Q: The target is a PRC-barrel domain-containing protein from Bradyrhizobium: MMVKATTGPHQLIASDHVVGMAVRRPNGAVLGHIEWLMIDKASGKVLNAVLSVGGFLGSRTNLIPLPWGRLRYNPKHDSYELDIEDDELRRAPSFRADEDFDWSDRTQEAALHRFHGVAPYWEGA

The starting design is a 63-residue minibinder: SAGILVIRAFPLNEAERAGDEAALERRIRDLRERHAKQFKVPVDNVTAFRRGDRILVNIDLPA

Predicted complex (target, then binder):
């Protein structure tokens, strides 16, 4: 049986294919791309994506960590969608490519999840 | 918790696509060192390798 990405009983995509994929607004406008994924090793779940947004927030790469639940795959464009308003995007926790984000600090990550309205993954068992 | 796996990918530059092995080796070393610094892990926690027309980088963040 030959299974296409959009027609089989499973809708599977390799994680290294996801990295670099476009992220669009629901209206189709390109917002940026997925810069990297963060995968929980125990469960195998993708917990966060880090989105690269250019031009909108300045001349340097602006990296926006997102809980995975904010992204929806669109097979028509082979891309992800993010429904976020401009003001929300400007307020989102972000860092520049040359900044350190302390990924071991649960306080910073919890603030990210609270901003996006997604339950922290370490609480969800 | 077993920790987090971070996955990144970078396109090859022109010299690397043209088969300049020394350029690729330097790029892999630089990517490993940069990501080890960025994520505050030993360089041994970072692997980088060519896959097709991209360099894949995996960063192992312990629990």
């Amino acid at each position: 049986m030959m299974v296409k990405a959009t027609t089989g009983p499973h809708q599977l995509i390799a994680s290294d294919h996801v990295v670099g994929m476009a992220v669009r607004r629901p209206n189709g406008a390109v917002l940026g791309h997925i810069e990297w994924l963060m995968i929980d090793k125990a469960s195998g779940k993708v917990l966060n994506a880090v989105l690269s947004v250019g031009g909108f927030l300045g001349s340097r790469t602006n990296l926006i960590p997102l809980p995975w639940g904010r992204l929806r795959y669109n097979p028509k464009h082979d891309s992800y969608e993010l429904d976020i308003e401009d003001d929300e995007l400007r307020r989102a926790p972000s860092f520049r490519a040359d900044e350190d984000f302390d990924w071991s600090d649960r306080t910073q990550e919890a603030a990210l999840h609270r901003f996006h309205g997604v339950a922290p993954y370490w609480e969800g068992a | 918790s077993a920790g987090i796996l971070v996955i990144r990918a970078f396109p090859l530059n022109e010299a690397e696509r043209a088969g300049d092995e020394a350029a690729l080796e330097r790029r892999i070393r630089d990517l490993r060192e940069r990501h080890a610094k960025q994520f505050k892990v030993p360089v041994d926690n970072v692997t980088a390798f060519r896959r097709g027309d991209r360099i894949l980088v995996n960063i192992d963040l312990p629990a």

Where do they meet?

A: The binder's first strand pairs with a target strand through backbone hydrogen bonds to L37 and I39, and the pairing continues to K41 in the following loop. Binder side chains cover the target's W36, M38 and W103, while the target's D16, E35 and K41 supply charged partners. Every structure and outcome here reflects a computer model's view of the interface, with nothing measured in a lab.

Q: In the binder's first strand, R8 forms a salt bridge with the target's E35 and rests against W36. Is R8Y likely to make the binder stickier?

A: No, likely less sticky. Tyrosine touches both target residues but has no charge for the salt bridge, which probably explains the decline. The binder's A2 also loses hold of the target's K41 and A42.

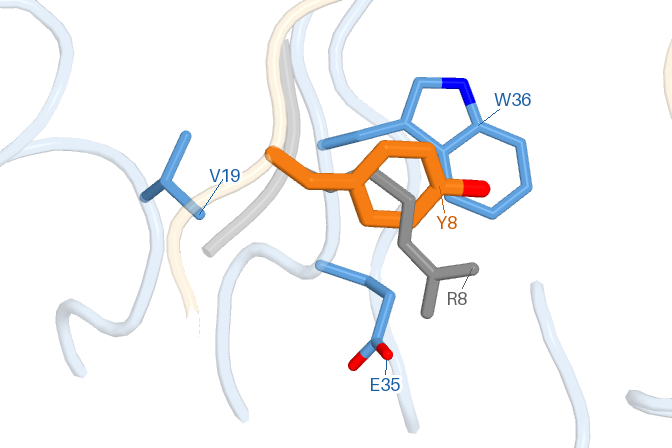
R8Y is shown with the target's V19, E35 and W36, the old side chain in gray, the new one in orange and target residues in blue. Here and below, any dashes link polar atoms that lie close in one sampled model; the description keeps to bonds found in a majority of the models.

Q: Suppose that same arginine gave way to glutamate, R8E. Would this become a poorer binder?

A: Yes, a poorer one is predicted. Glutamate still lies against the target's W36 but puts a negative charge beside E35. Both swaps suggest that this position benefits from a positive charge.

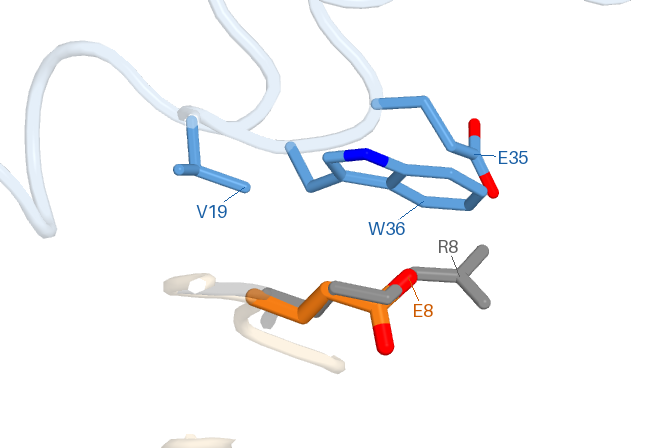
R8E is shown with the target's V19, E35 and W36.

Q: The binder's D60, in its third strand, forms a salt bridge with the target's K41. Does D60R make it stick better?

A: No, predicted binding is much worse. Arginine only grazes K41, and the binder's R51 also loses its salt bridge to the target's D16. Replacing an attractive charge pair with like charges is the probable cause.

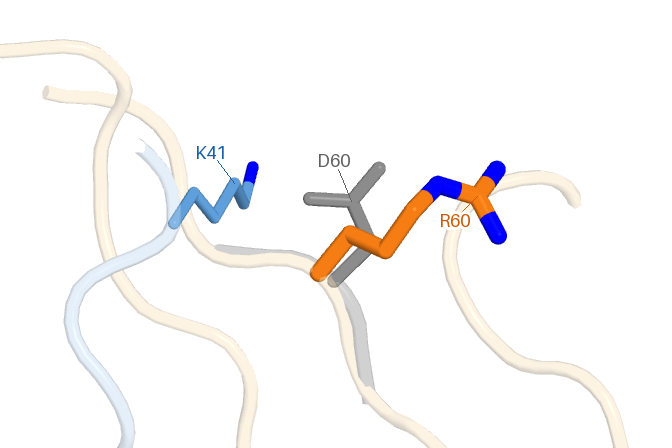
D60R is shown with the target's K41.

Q: In the same binder strand, L56 sits against the target's D16. Predict the consequence of L56W for target engagement.

A: Probably stronger engagement, so L56W joins the parent sequence. Tryptophan touches both D16 and V19 of the target, while the binder's A9 eases away from V19. The broad ring seems to cover this patch more fully than leucine does.

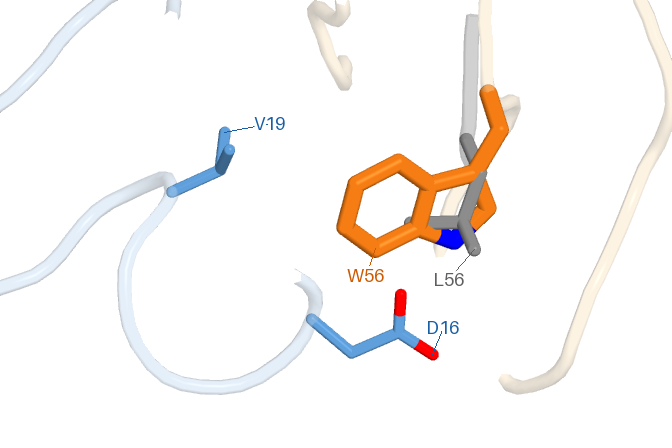
L56W is shown with the target's D16 and V19.

Q: The binder's V6, in the pairing strand, nestles against the target's W36 and M38. Will V6F let it engage more strongly?

A: No, far less strongly in the prediction. Phenylalanine keeps M38 and reaches the target's W103 but loses W36. The ring may be too large for the space valine fills.

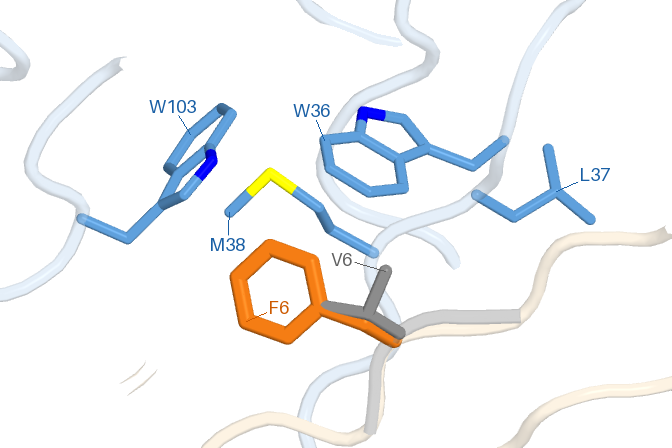
V6F is shown with the target's W36, L37, M38 and W103.

Q: R27, in the binder's second helix, has no steady contact with the target. Is R27Q likely to make it stickier?

A: No, likely unchanged, and the parent sequence keeps arginine. Glutamine makes no steady contact either, so the charge here seems to matter little.

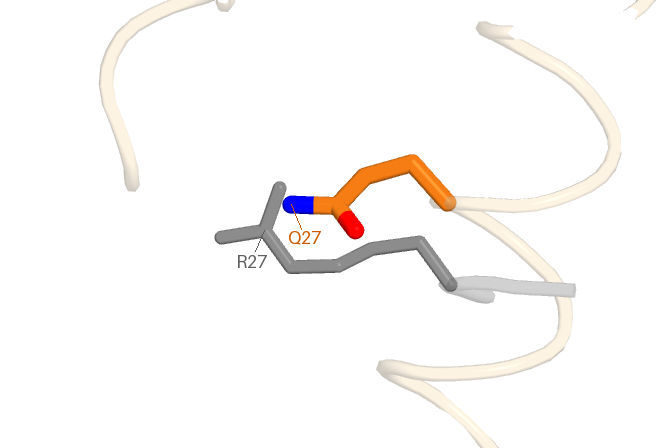
R27Q is shown with no target residue close enough to draw.

Q: In the binder's first strand, A9 now just brushes the target's V19 and E35. Suppose A9T were present. Would this be a poorer binder?

A: Yes, a much poorer one is expected. Threonine only skims the target's D16 and V19. The binder's R51 loses its salt bridge to D16, and its R54 loses hydrogen bonds to the backbone of D16 and V19. A larger, polar side chain may disturb these nearby anchors.

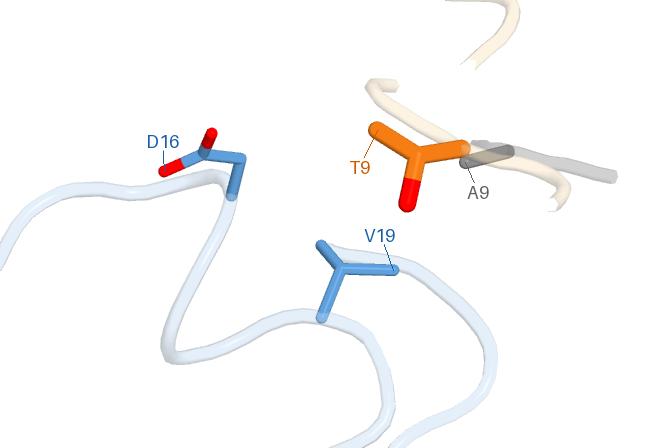
A9T is shown with the target's D16 and V19.

Q: The binder's L5 makes a backbone hydrogen bond with the target's I39 and leans on K41. Does L5T improve binding?

A: No, it makes predicted binding much worse. The backbone bond survives, but the side-chain contact with K41 goes, and a new hydrogen bond from the binder's L61 backbone to K41 does not compensate. Threonine is probably too short and polar to cover the lysine's hydrocarbon stem.

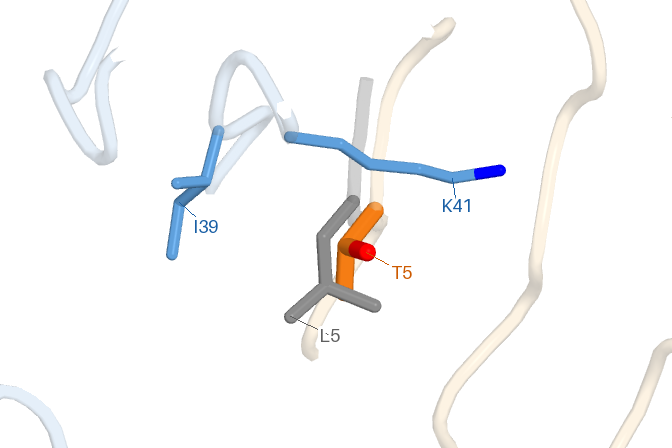
L5T is shown with the target's I39 and K41.

Q: F39, in the binder's second helix, lies against the target's W36 and W103. What do you predict for F39M?

A: Probably much weaker engagement. Methionine reaches both tryptophans, though the binder's L5 slips off the target's K41. A flexible chain presumably matches these flat rings less well than another aromatic ring does.

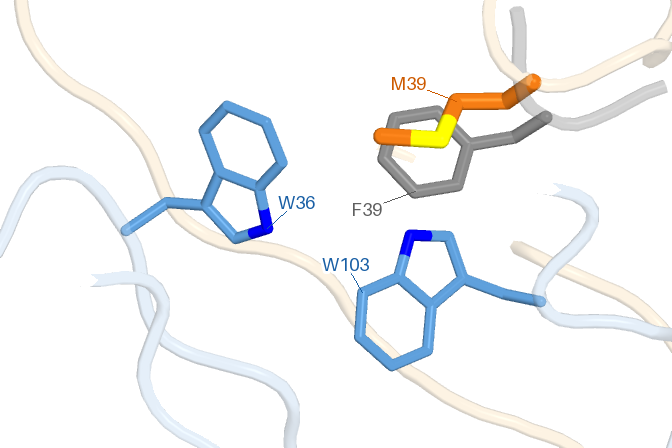
F39M is shown with the target's W36 and W103.

Q: L61, in the binder's third strand, lightly touches the target's M38, K41 and W103. Will L61Q let it engage more strongly?

A: No, less strongly, the model suggests. Glutamine makes only faint contact with the target's W103 and S104. Among other shifts, the binder's S1 gains a backbone bond to the target's A42, while its L5 loses K41. Leucine may suit this largely nonpolar neighborhood better.

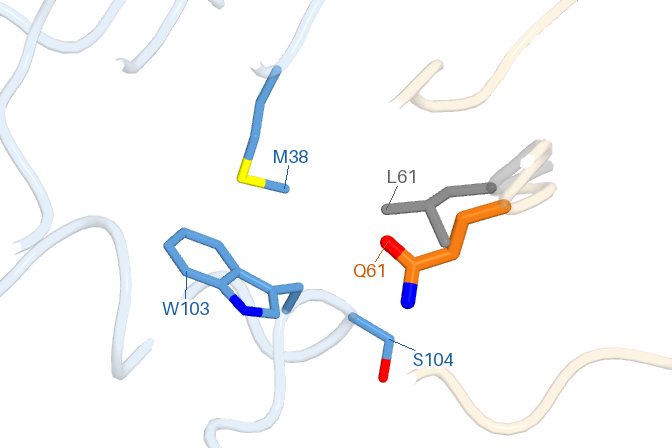
L61Q is shown with the target's M38, W103 and S104.

Q: Back to the binder's A9 and its light contact with the target's V19 and E35. Is A9S likely to make it stickier?

A: No, likely less sticky, though the drop is smaller than with threonine. Serine grazes V19, and the binder's R54 again loses its bonds to the backbone of the target's D16 and V19. A hydroxyl seems poorly tolerated here, and extra bulk may compound the problem.

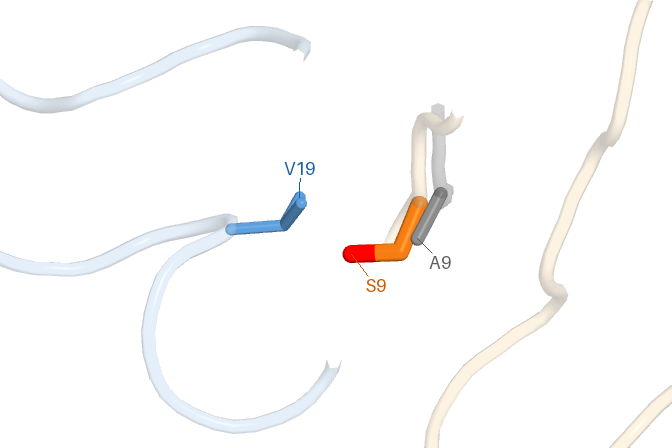
A9S is shown with the target's V19.

Q: G3, in the binder's opening loop, shares a backbone hydrogen bond with the target's K41. Suppose G3E were present. Would binding be poorer?

A: Yes, it is predicted to be poorer. Glutamate keeps that bond and forms no salt bridge with K41. The contacts don't explain the decline, though glycine's backbone freedom may help the loop fit.

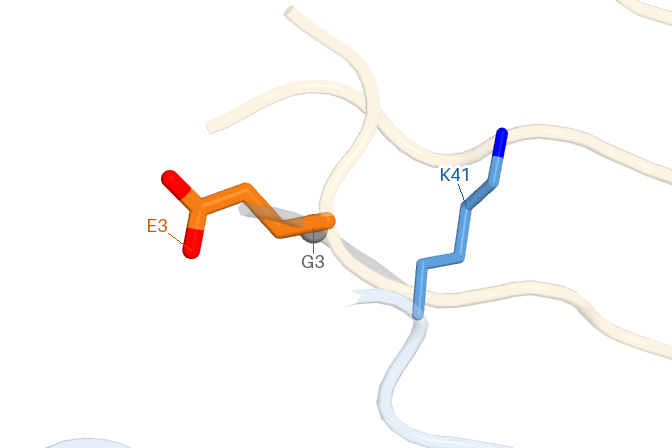
G3E is shown with the target's K41.

Q: Returning to the binder's F39, against the target's W36 and W103, does F39I make it stick better?

A: No, modelled binding is far worse. Isoleucine loses W36 and scarcely reaches W103, and the binder's L5 again comes off the target's K41. Together with methionine, this suggests that being hydrophobic is not enough and that the ring's shape matters.

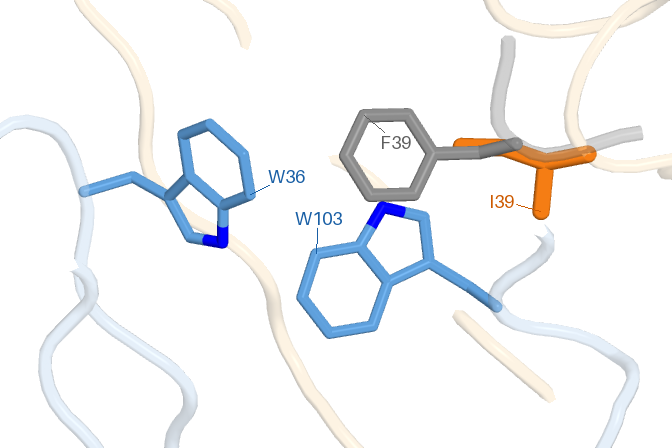
F39I is shown with the target's W36 and W103.

Q: Take the binder's V6 again, beside the target's W36 and M38. Predict the consequence of V6Y.

A: Probably far weaker engagement. The model cannot settle on a reliable arrangement for this variant, so its contacts are uncertain. Crowding, as suspected with phenylalanine, is plausible.

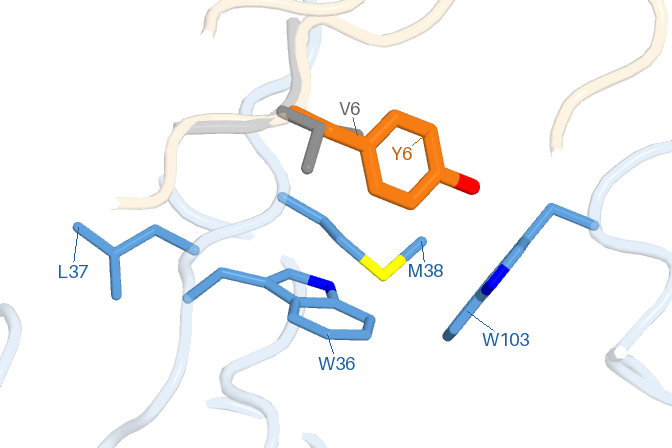
V6Y is shown with the target's W36, L37, M38 and W103.

Q: Will V6T, at that same position, let the binder engage more strongly?

A: No, it is expected to engage far less strongly. Threonine has nearly valine's shape and still touches the target's W36 and M38, but it brings a hydroxyl into a greasy spot. These swaps together imply a need for something both compact and nonpolar.

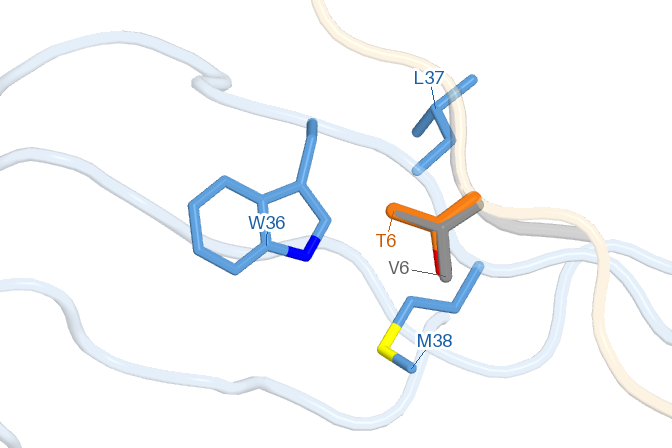
V6T is shown with the target's W36, L37 and M38.

Q: R51, in the binder's second strand, forms a salt bridge with the target's D16. Is R51K likely to make it stickier?

A: No, likely unchanged, so arginine stays. Lysine makes the same salt bridge, suggesting that either positive side chain can serve.

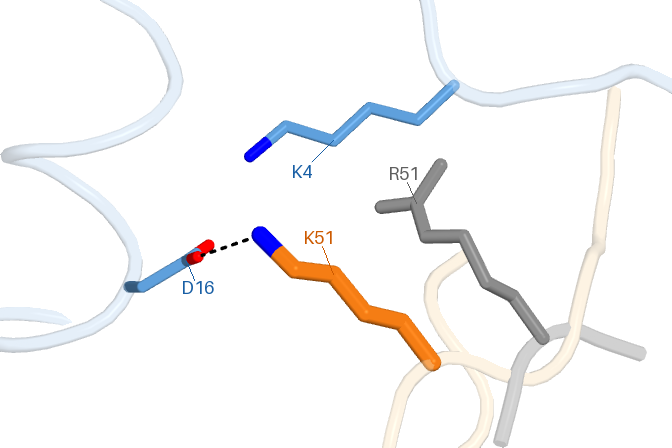
R51K is shown with the target's K4 and D16.

Q: In the parent sequence, the first strand's I4 touches the target's M38, I39 and Y121. Suppose I4K were present. Would this be a poorer binder?

A: Yes, a poorer one in the prediction. Lysine touches the target's M38 and L47, forms a salt bridge with E109 and hydrogen-bonds to Y121. But it gives up I39, and the binder's L5 loses the target's K41. The new polar contacts apparently don't repay the lost nonpolar fit.

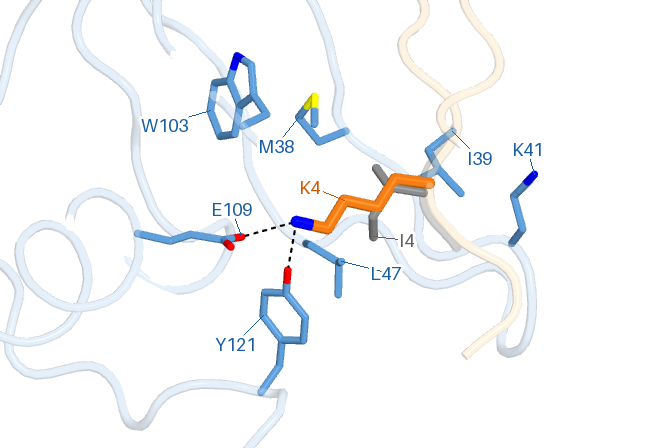
I4K is shown with the target's M38, I39, K41, L47, W103, E109 and Y121.

Q: H35, in the binder's second helix, makes no steady target contact. Does H35N make it stick better?

A: Yes, it improves predicted binding, and H35N enters the parent sequence. Asparagine has no steady target contact either, and the binder's R8 lies less snugly against the target's E35 while keeping the salt bridge. The contacts don't account for the gain, which may be an indirect effect on the binder's fold.

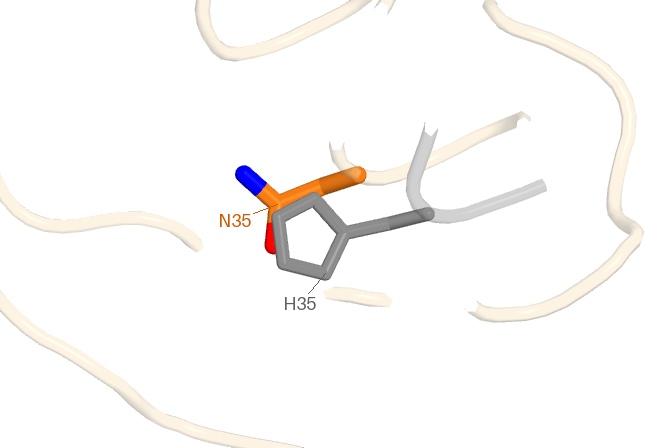
H35N is shown with no target residue near enough to draw.

Q: On this new parent sequence, the binder's R27 still has no steady target contact. What do you predict for R27Q now?

A: Probably no change in engagement. Glutamine again finds no lasting partner on the target, and the swap is not kept.

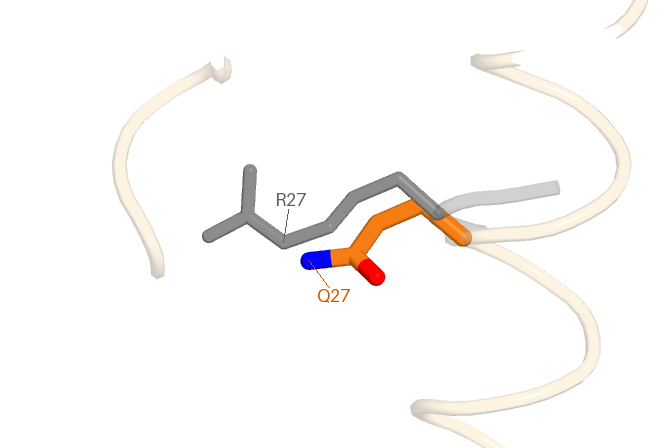
R27Q is shown on the updated parent sequence, with no target residue within drawing range.

Q: Which design comes out best overall?

A: The one carrying L56W and H35N, which has a confidently modelled interface and is predicted to bind far better than the starting design: SAGILVIRAFPLNEAERAGDEAALERRIRDLRERNAKQFKVPVDNVTAFRRGDRIWVNIDLPA

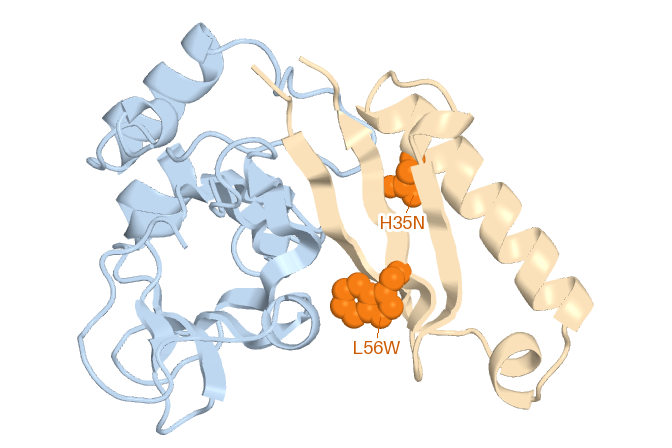
The final complex has the target in pale blue, the binder in pale orange and the side chains of L56W and H35N as orange spheres.

Q: What does this target want from a binder?

A: The predictions favor a strand that pairs with the target's backbone at L37, I39 and K41 and carries well-fitted nonpolar side chains. On the binder, that means isoleucine at 4, leucine at 5 and a compact valine at 6. They also favor phenylalanine at binder position 39 against the target's W36 and W103, and tryptophan at 56 over the target's D16 and V19.

Around that core, they favor complementary charges: the binder's R8 facing the target's E35, its D60 facing K41, and arginine or lysine at 51 facing D16. Alanine at binder position 9 appears to leave R54 free to bond with the target's backbone. Glycine at 3, leucine at 61 and asparagine at 35 are also preferred, for less certain reasons.

The things to avoid in the binder, by these predictions, are reversed charges at 8 and 60, aromatic rings at 6, hydroxyls at 5, 6 and 9, loss of the ring at 39, and trading nonpolar contact at 4 or 61 for a polar side chain.